# Designing a minibinder for a phage head closure protein

The target is the phage head closure protein from Bittarella massiliensis.

Target sequence: MKIFDLRTTSPPGEVPVEELADTPAAVLRYKERMVGLTRQELAMQENINISHVLRCPLCTGVTTAQVAVMADGSQHNIRKVQTVDGPGLHEMDLTLERVARPYELR

Starting binder: GEVVIKASEVSDEDLKNYDVENDEDWKKIIEVVIEVLRKEGFNVDLTEGSYSVRFEDKDGNIISVAQPAGEILVYVVKDGELIERIIIELN

Backbone model:
């Protein structure tokens, strides 16, 4: 999974456009979280359609302002970043929602 | 503790060009990480489990590896506590 910043471009006389940054901010391997949605995630689904909940190594530079691009090329907004505390773990959960209109890549 | 190492000190290859999502490249990254862990005094062997997102050394330490931009982060956790953070700078 590649994590990208969004950048805004504003050509002279044109409406600003959001697009993916040229290079990933992070590249993370992950596991799909197998357990059903938590109470908080169920509440989130009243407003968003959760596409994935992923568990990956902790990377503090990953935020809800960024976009995840999966290996199949699908793009997902990062809706939540939750640090996972536990024995032997230094990980985080990412709650994703599929982007309906993919951002441009440069 | 925290340890910072330049990738040029531990590998002849340009690790910044490796694709973490490519299994062959990931295996090469993990081989470098294992060498670094051994130099830092951890009792770790390269096994089938070493190529996962997290694995265990012989002393029960849990190792996990991430690649934020410009670096490889290695976490070593024992009994729920982070005991070592190794940063391999790619440039």
């Amino acid at each position: 999974m590649k994590i990208f910043d969004l950048r805004t471009t504003s050509p002279p006389g044109e409406v600003p456009v959001e697009e993916l940054a040229d290079t990933p901010a992070a590249v993370l391997r992950y596991k799909e979280r197998m357990v059903g949605l938590t109470r908080q995630e169920l509440a989130m689904q009243e407003n968003i359609n959760i596409s994935h909940v992923l568990r990956c190594p902790l990377c503090t530079g990953v935020t809800t302002a960024q976009v995840a691009v999966m290996a199949d090329g699908s793009q997902h907004n990062i809706r939540k970043v939750q640090t996972v505390d536990g024995p032997g773990l230094h990980e985080m959960d990412l709650t994703l929602e599929r982007v309906a209109r993919p951002y441009e890549l440069r | 503790g925290e340890v910072v190492i330049k990738a040029s000190e531990v590998s002849d290859e340009d690790l910044k060009n490796y694709d973490v999502e490519n299994d062959e490249d990931w295996k090469k990254i993990i081989e470098v990480v294992i060498e670094v862990l051994r130099k830092e005094g951890f009792n770790v062997d390269l096994t089938e489990g070493s190529y996962s997102v997290r694995f265990e050394d012989k002393d029960g330490n849990i190792i996990s590896v991430a690649q934020p931009a410009g670096e490889i982060l290695v976490y070593v956790v024992k009994d729920g506590e982070l005991i070592e953070r190794i940063i391999i700078e790619l440039n």

All structures and binding effects described here are computed predictions, not measurements.

## Contacts around the target's N-terminus, Arg29 and Leu58

In the presence of p.Glu21Asp + p.Ser50Thr, predicted binding appears diminished relative to the starting binder, which serves as the template. The binder's loop residue Glu21 hydrogen-bonds to the backbone of target Met1 and rests against Met1 and Lys2, while Ser50, also in a loop, has no steady contact. Aspartate may be too short for this role, but the variant cannot be placed reliably and the changes are not tested separately.

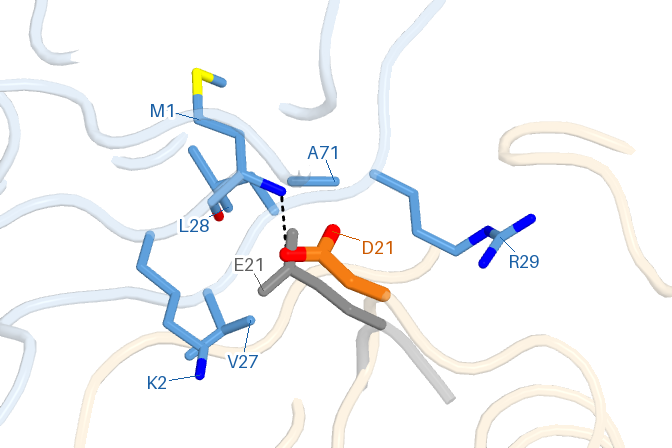
The p.Glu21Asp site near target Met1, Lys2 and Arg29, with the old side chain in gray, the new one in orange and target residues in blue. Only one of the repeated predictions is pictured each time, with dashes for its possible hydrogen bonds; the text follows the consensus of the predictions, so the two can differ.

When placed in the template, p.Glu21Tyr unfavorably shifts predicted binding. No dependable pose emerges. A rigid, uncharged ring may be a poor substitute for a flexible acid beside the target's Met1 and positively charged Lys2.

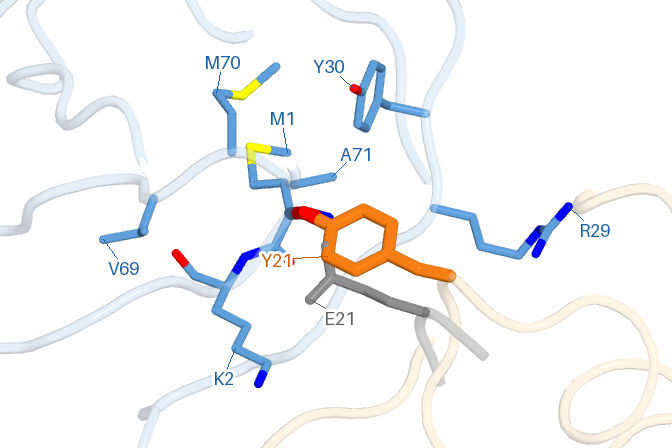
The p.Glu21Tyr site with target Met1, Lys2, Arg29 and Ala71.

Introducing p.Trp26Gln + p.Tyr75Asn lowers the binder's predicted affinity. In the template, Trp26 in the first helix lies against target Arg29. Tyr75, in the fourth strand, touches target Leu58 and His90 and hydrogen-bonds to the Leu58 backbone. Smaller amides probably cannot cover the same surfaces, though the pose is uncertain and neither change can be singled out.

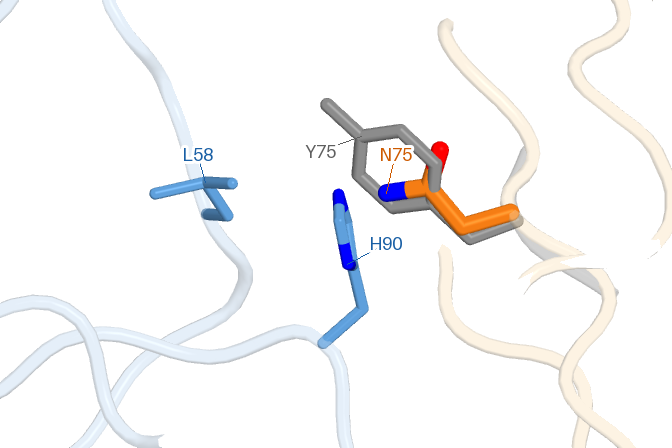
The p.Tyr75Asn site with target Leu58 and His90, shown with the variant laid onto the template's pose.

The change p.Val20Leu is predicted to make the binder bind far better, and this variant becomes the template. Like valine, Leu20 contacts target Val27 and forms a backbone hydrogen bond to Arg29, although it no longer packs against Arg29. Elsewhere, binder Asp19 gains a salt bridge to Lys2 and Arg54 meets Glu91, while Ala69 loses its packing on Ala25. The longer hydrophobic side chain may seat this loop better, but its own contacts do not explain so large a gain.

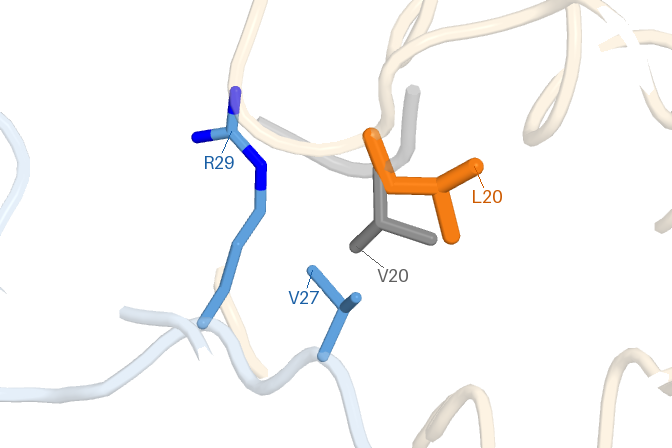
The p.Val20Leu site with target Val27 and Arg29.

Here p.Val53Pro is examined. It enhances predicted binding and is carried forward. Both residues at this loop position lie against target Arg29, Tyr30 and Pro57. The new contacts arise elsewhere: binder Leu20 now also reaches Leu28 and Arg29, and Glu21 adds a backbone hydrogen bond to Arg29. Proline restricts backbone motion, so it may hold the loop in a shape that suits this surface.

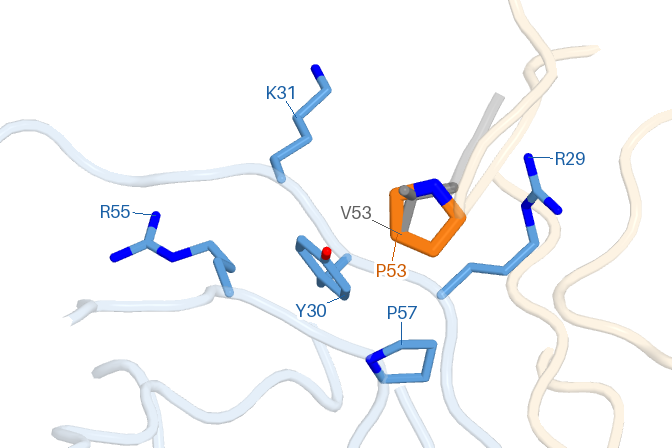
The p.Val53Pro site with target Arg29, Tyr30 and Pro57.

With p.Glu21Trp present, predicted binding appears greatly diminished. In this template, binder Glu21 forms a salt bridge with target Lys2 alongside its hydrogen bonds to Met1 and Arg29. Tryptophan cannot supply the charge and may be too bulky, and the variant has no reliable pose.

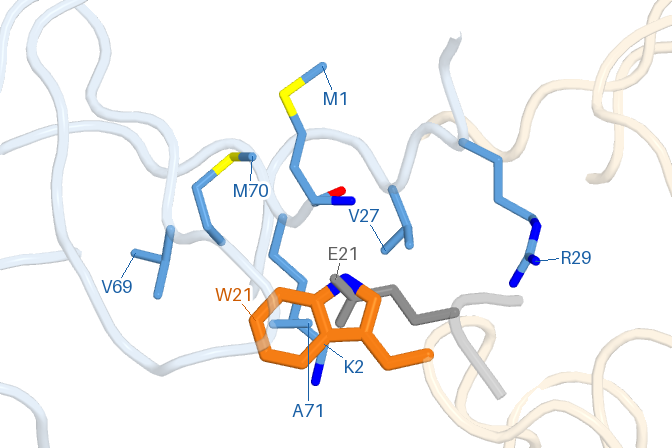
The p.Glu21Trp site with target Met1, Lys2, Arg29 and Ala71.

## The Pro57 surface and the binder's first strand

Placed in the template, p.Pro53Val + p.Ala66Gly shifts predicted binding sharply for the worse, leaving the pose unresolved. Binder Ala66, in the third strand, normally sits against target Pro57. Because the earlier template with Val53 and Ala66 does dock, the loss of the pose points to Gly66. Glycine removes the contacting methyl group and may also loosen the strand.

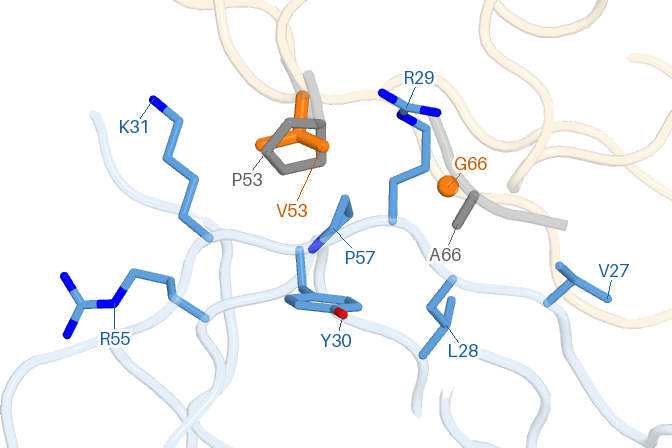
The p.Pro53Val + p.Ala66Gly sites with target Arg29, Tyr30 and Pro57.

Introducing p.Val4Ile keeps predicted affinity about the same, and the template retains valine. Neither side chain at this position in the binder's first strand makes steady contact with the target.

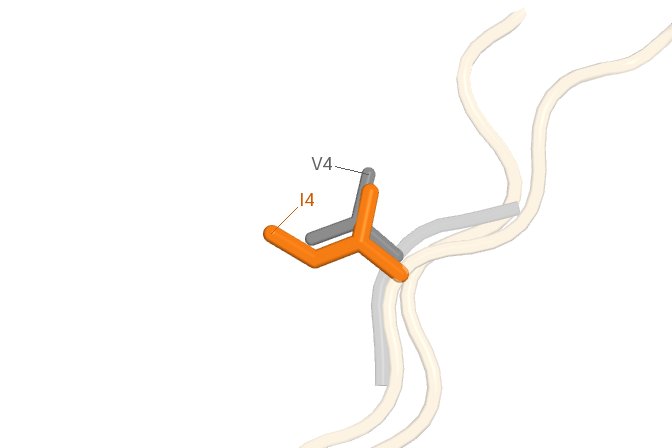
The p.Val4Ile site, with no target residue close enough to be drawn.

The pair p.Tyr51Asn + p.Arg54Tyr makes the binder bind better in the prediction, and both changes enter the template. Loop residue Tyr51 has no steady contact, whereas Asn51 hydrogen-bonds to target Arg29 through both backbone and side chain. In the second strand, Tyr54 trades arginine's salt bridge with target Glu91 for a hydrogen bond, and lies against Lys31, Pro57 and Glu91. It also removes a positive charge that sits near Lys31 in the starting complex. Either change could account for the gain.

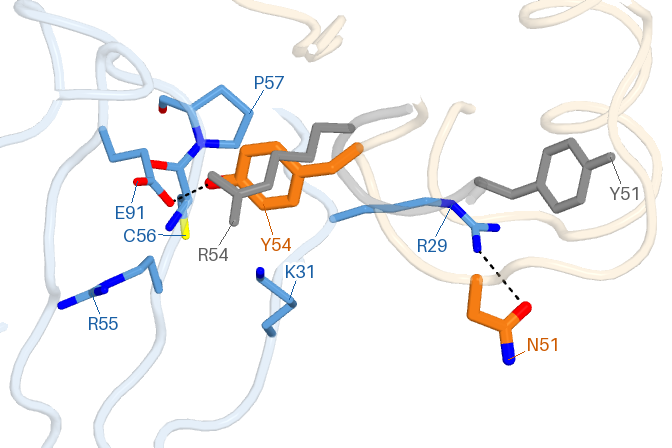
The p.Tyr51Asn + p.Arg54Tyr sites with target Arg29, Lys31, Pro57 and Glu91.

The next variant carries p.Ser64Val, which diminishes predicted binding. Valine touches target Pro57 from the binder's third strand, as serine does, but binder Tyr54 and Tyr75 both lose their contact with that proline. The new side chain may disturb how these rings settle around it.

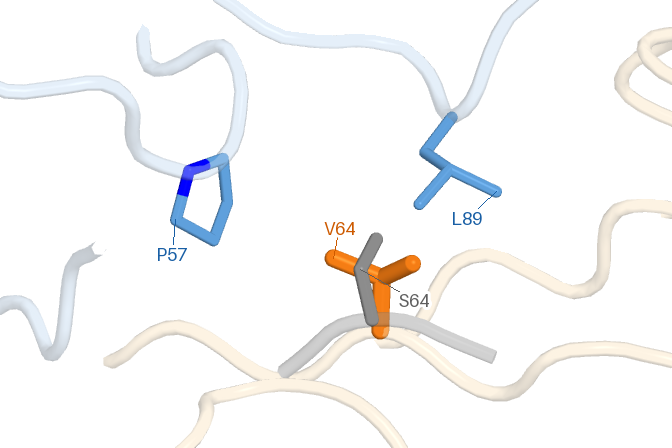
The p.Ser64Val site with target Pro57 and Leu89.

## The Gly88 loop, the Val27 strand and their surroundings

In the presence of p.Gly80Ser, predicted binding appears essentially unaffected, so Gly80 stays. This binder loop only grazes the target, at Pro87 and Gly88 before the change and at Gly88 and Leu89 after it. Binder Ile62 loses its packing on Leu89, and Ala69 on Ala25, at no evident cost.

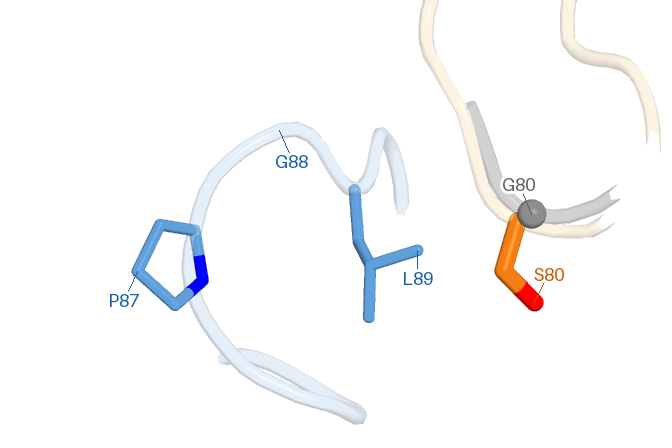
The p.Gly80Ser site with target Pro87, Gly88 and Leu89.

Placing p.Gln67Lys in the template leaves predicted binding about where it was, and the change is not kept. Binder residue 67, in the third strand, still forms its backbone-to-backbone hydrogen bond with target Val27, although packing against Val27 is lost. This suggests that the backbone pairing matters more than the side-chain contact.

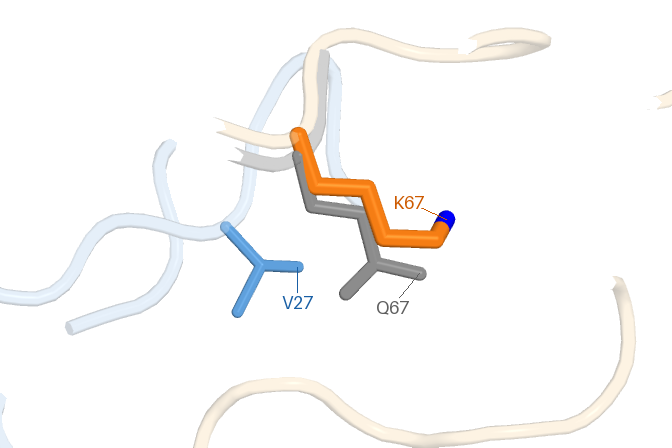
The p.Gln67Lys site with target Val27.

Introducing p.Glu21Asn greatly lowers predicted affinity. Asn21 keeps the hydrogen bond and packing with target Met1, but loses Lys2, Ala71 and the backbone hydrogen bond to Arg29. Binder Leu20 also loses Leu28 and Arg29, and Ala69 no longer packs on Ala25. Together with the other variants at position 21, this suggests that the loop needs glutamate's combination of reach and negative charge.

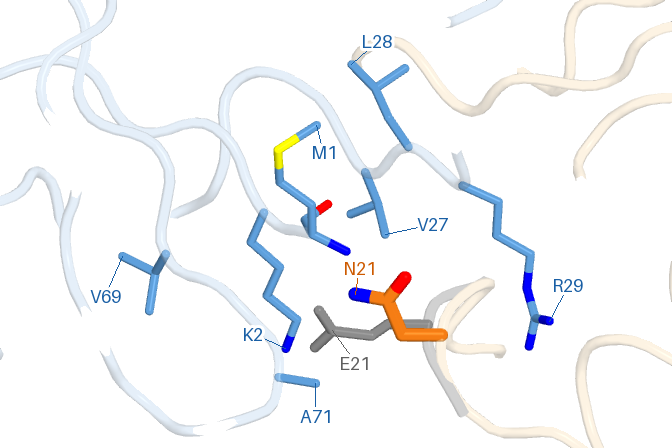
The p.Glu21Asn site with target Met1, Lys2, Arg29 and Ala71.

With p.Glu81Ala, the binder is expected to bind about as well as before, and the template is unchanged. Either residue in the binder's fifth strand merely brushes target Gly88, so the acid appears to contribute little.

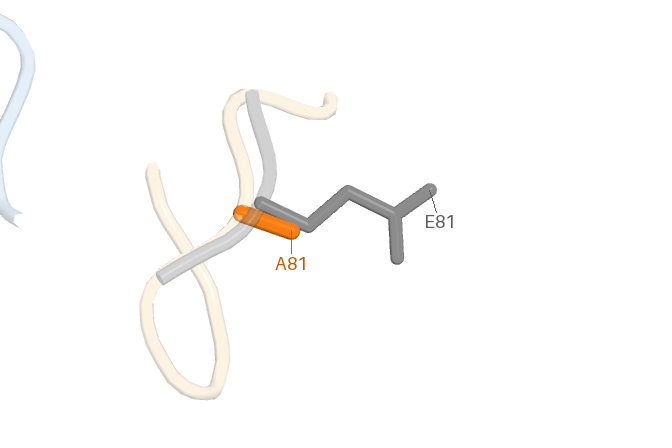
The p.Glu81Ala site, with no target residue close enough to be drawn.

Here p.Ser64Ala is examined, and predicted binding is diminished by it. Alanine still touches target Pro57, and binder Tyr54 even gains a contact with Cys56, so the contacts do not explain the decline. Since both a larger and a smaller nonpolar residue fare worse, serine's hydroxyl may matter, although it shows no hydrogen bond to the target.

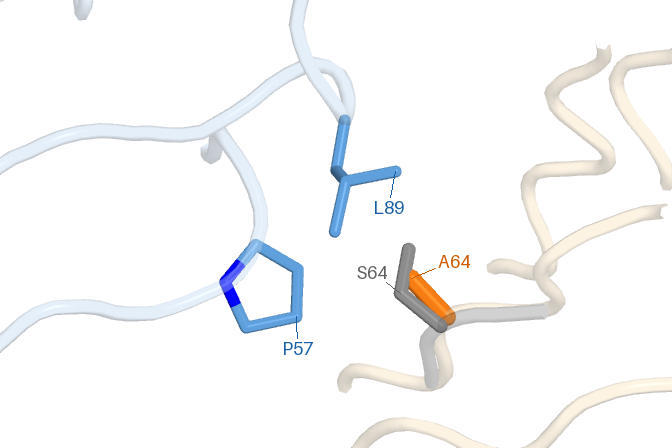
The p.Ser64Ala site with target Pro57 and Leu89.

When placed in the template, p.Gln67Tyr unfavorably shifts predicted binding. Like lysine, tyrosine keeps the backbone hydrogen bond to target Val27 and loses the packing there. This time, binder Asp19 also loses its salt bridge to Lys2 and Leu20 loses Leu28 and Arg29, while Asn22 gains a backbone hydrogen bond to Arg29. The rigid ring may unsettle that loop in a way flexible lysine does not.

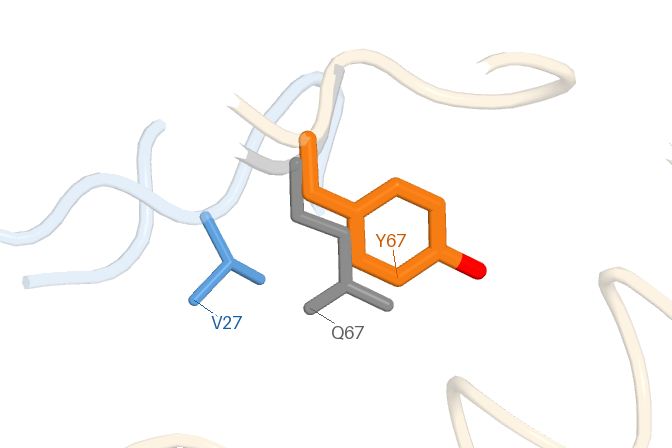
The p.Gln67Tyr site with target Val27.

## What the target wants from a binder

The best design carries p.Val20Leu + p.Tyr51Asn + p.Val53Pro + p.Arg54Tyr. It has a confidently modelled interface and is predicted to bind far better than the starting binder.

Final binder: GEVVIKASEVSDEDLKNYDLENDEDWKKIIEVVIEVLRKEGFNVDLTEGSNSPYFEDKDGNIISVAQPAGEILVYVVKDGELIERIIIELN

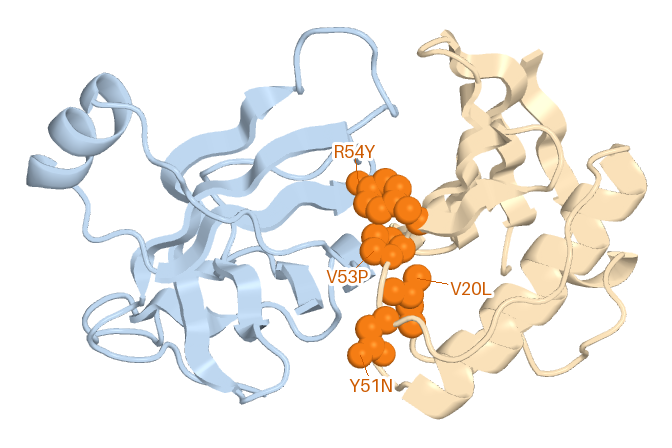
The whole final complex, with the target in pale blue, the binder in pale orange and the side chains that differ from the start as orange spheres.

The predictions favor a binder that surrounds target Arg29 and anchors a loop at the target's N-terminus. In that loop, they prefer leucine at binder position 20, against Val27, Leu28 and Arg29, and glutamate at 21, against Met1 and Lys2, with Asp19 pairing with Lys2. Arg29 also receives a salt bridge from Asp23, packing from Trp26 and hydrogen bonds from Asn51.

Around target Pro57, the predictions favor proline at binder position 53, serine at 64 and alanine at 66. Tyr54, supported only in combination with Asn51, spans Lys31, Pro57 and Glu91, while Tyr75 covers Pro57, Leu58 and His90. Binder residues 67 and 69 pair by their backbones with target Val27 and Ala25, and a flexible glutamine or lysine suits position 67.

The predictions argue against shorter or aromatic residues at binder position 21, valine or alanine at 64, glycine at 66, tyrosine at 67, and replacing Trp26 and Tyr75 together with small amides. The changes tried at positions 4, 80 and 81 make little predicted difference.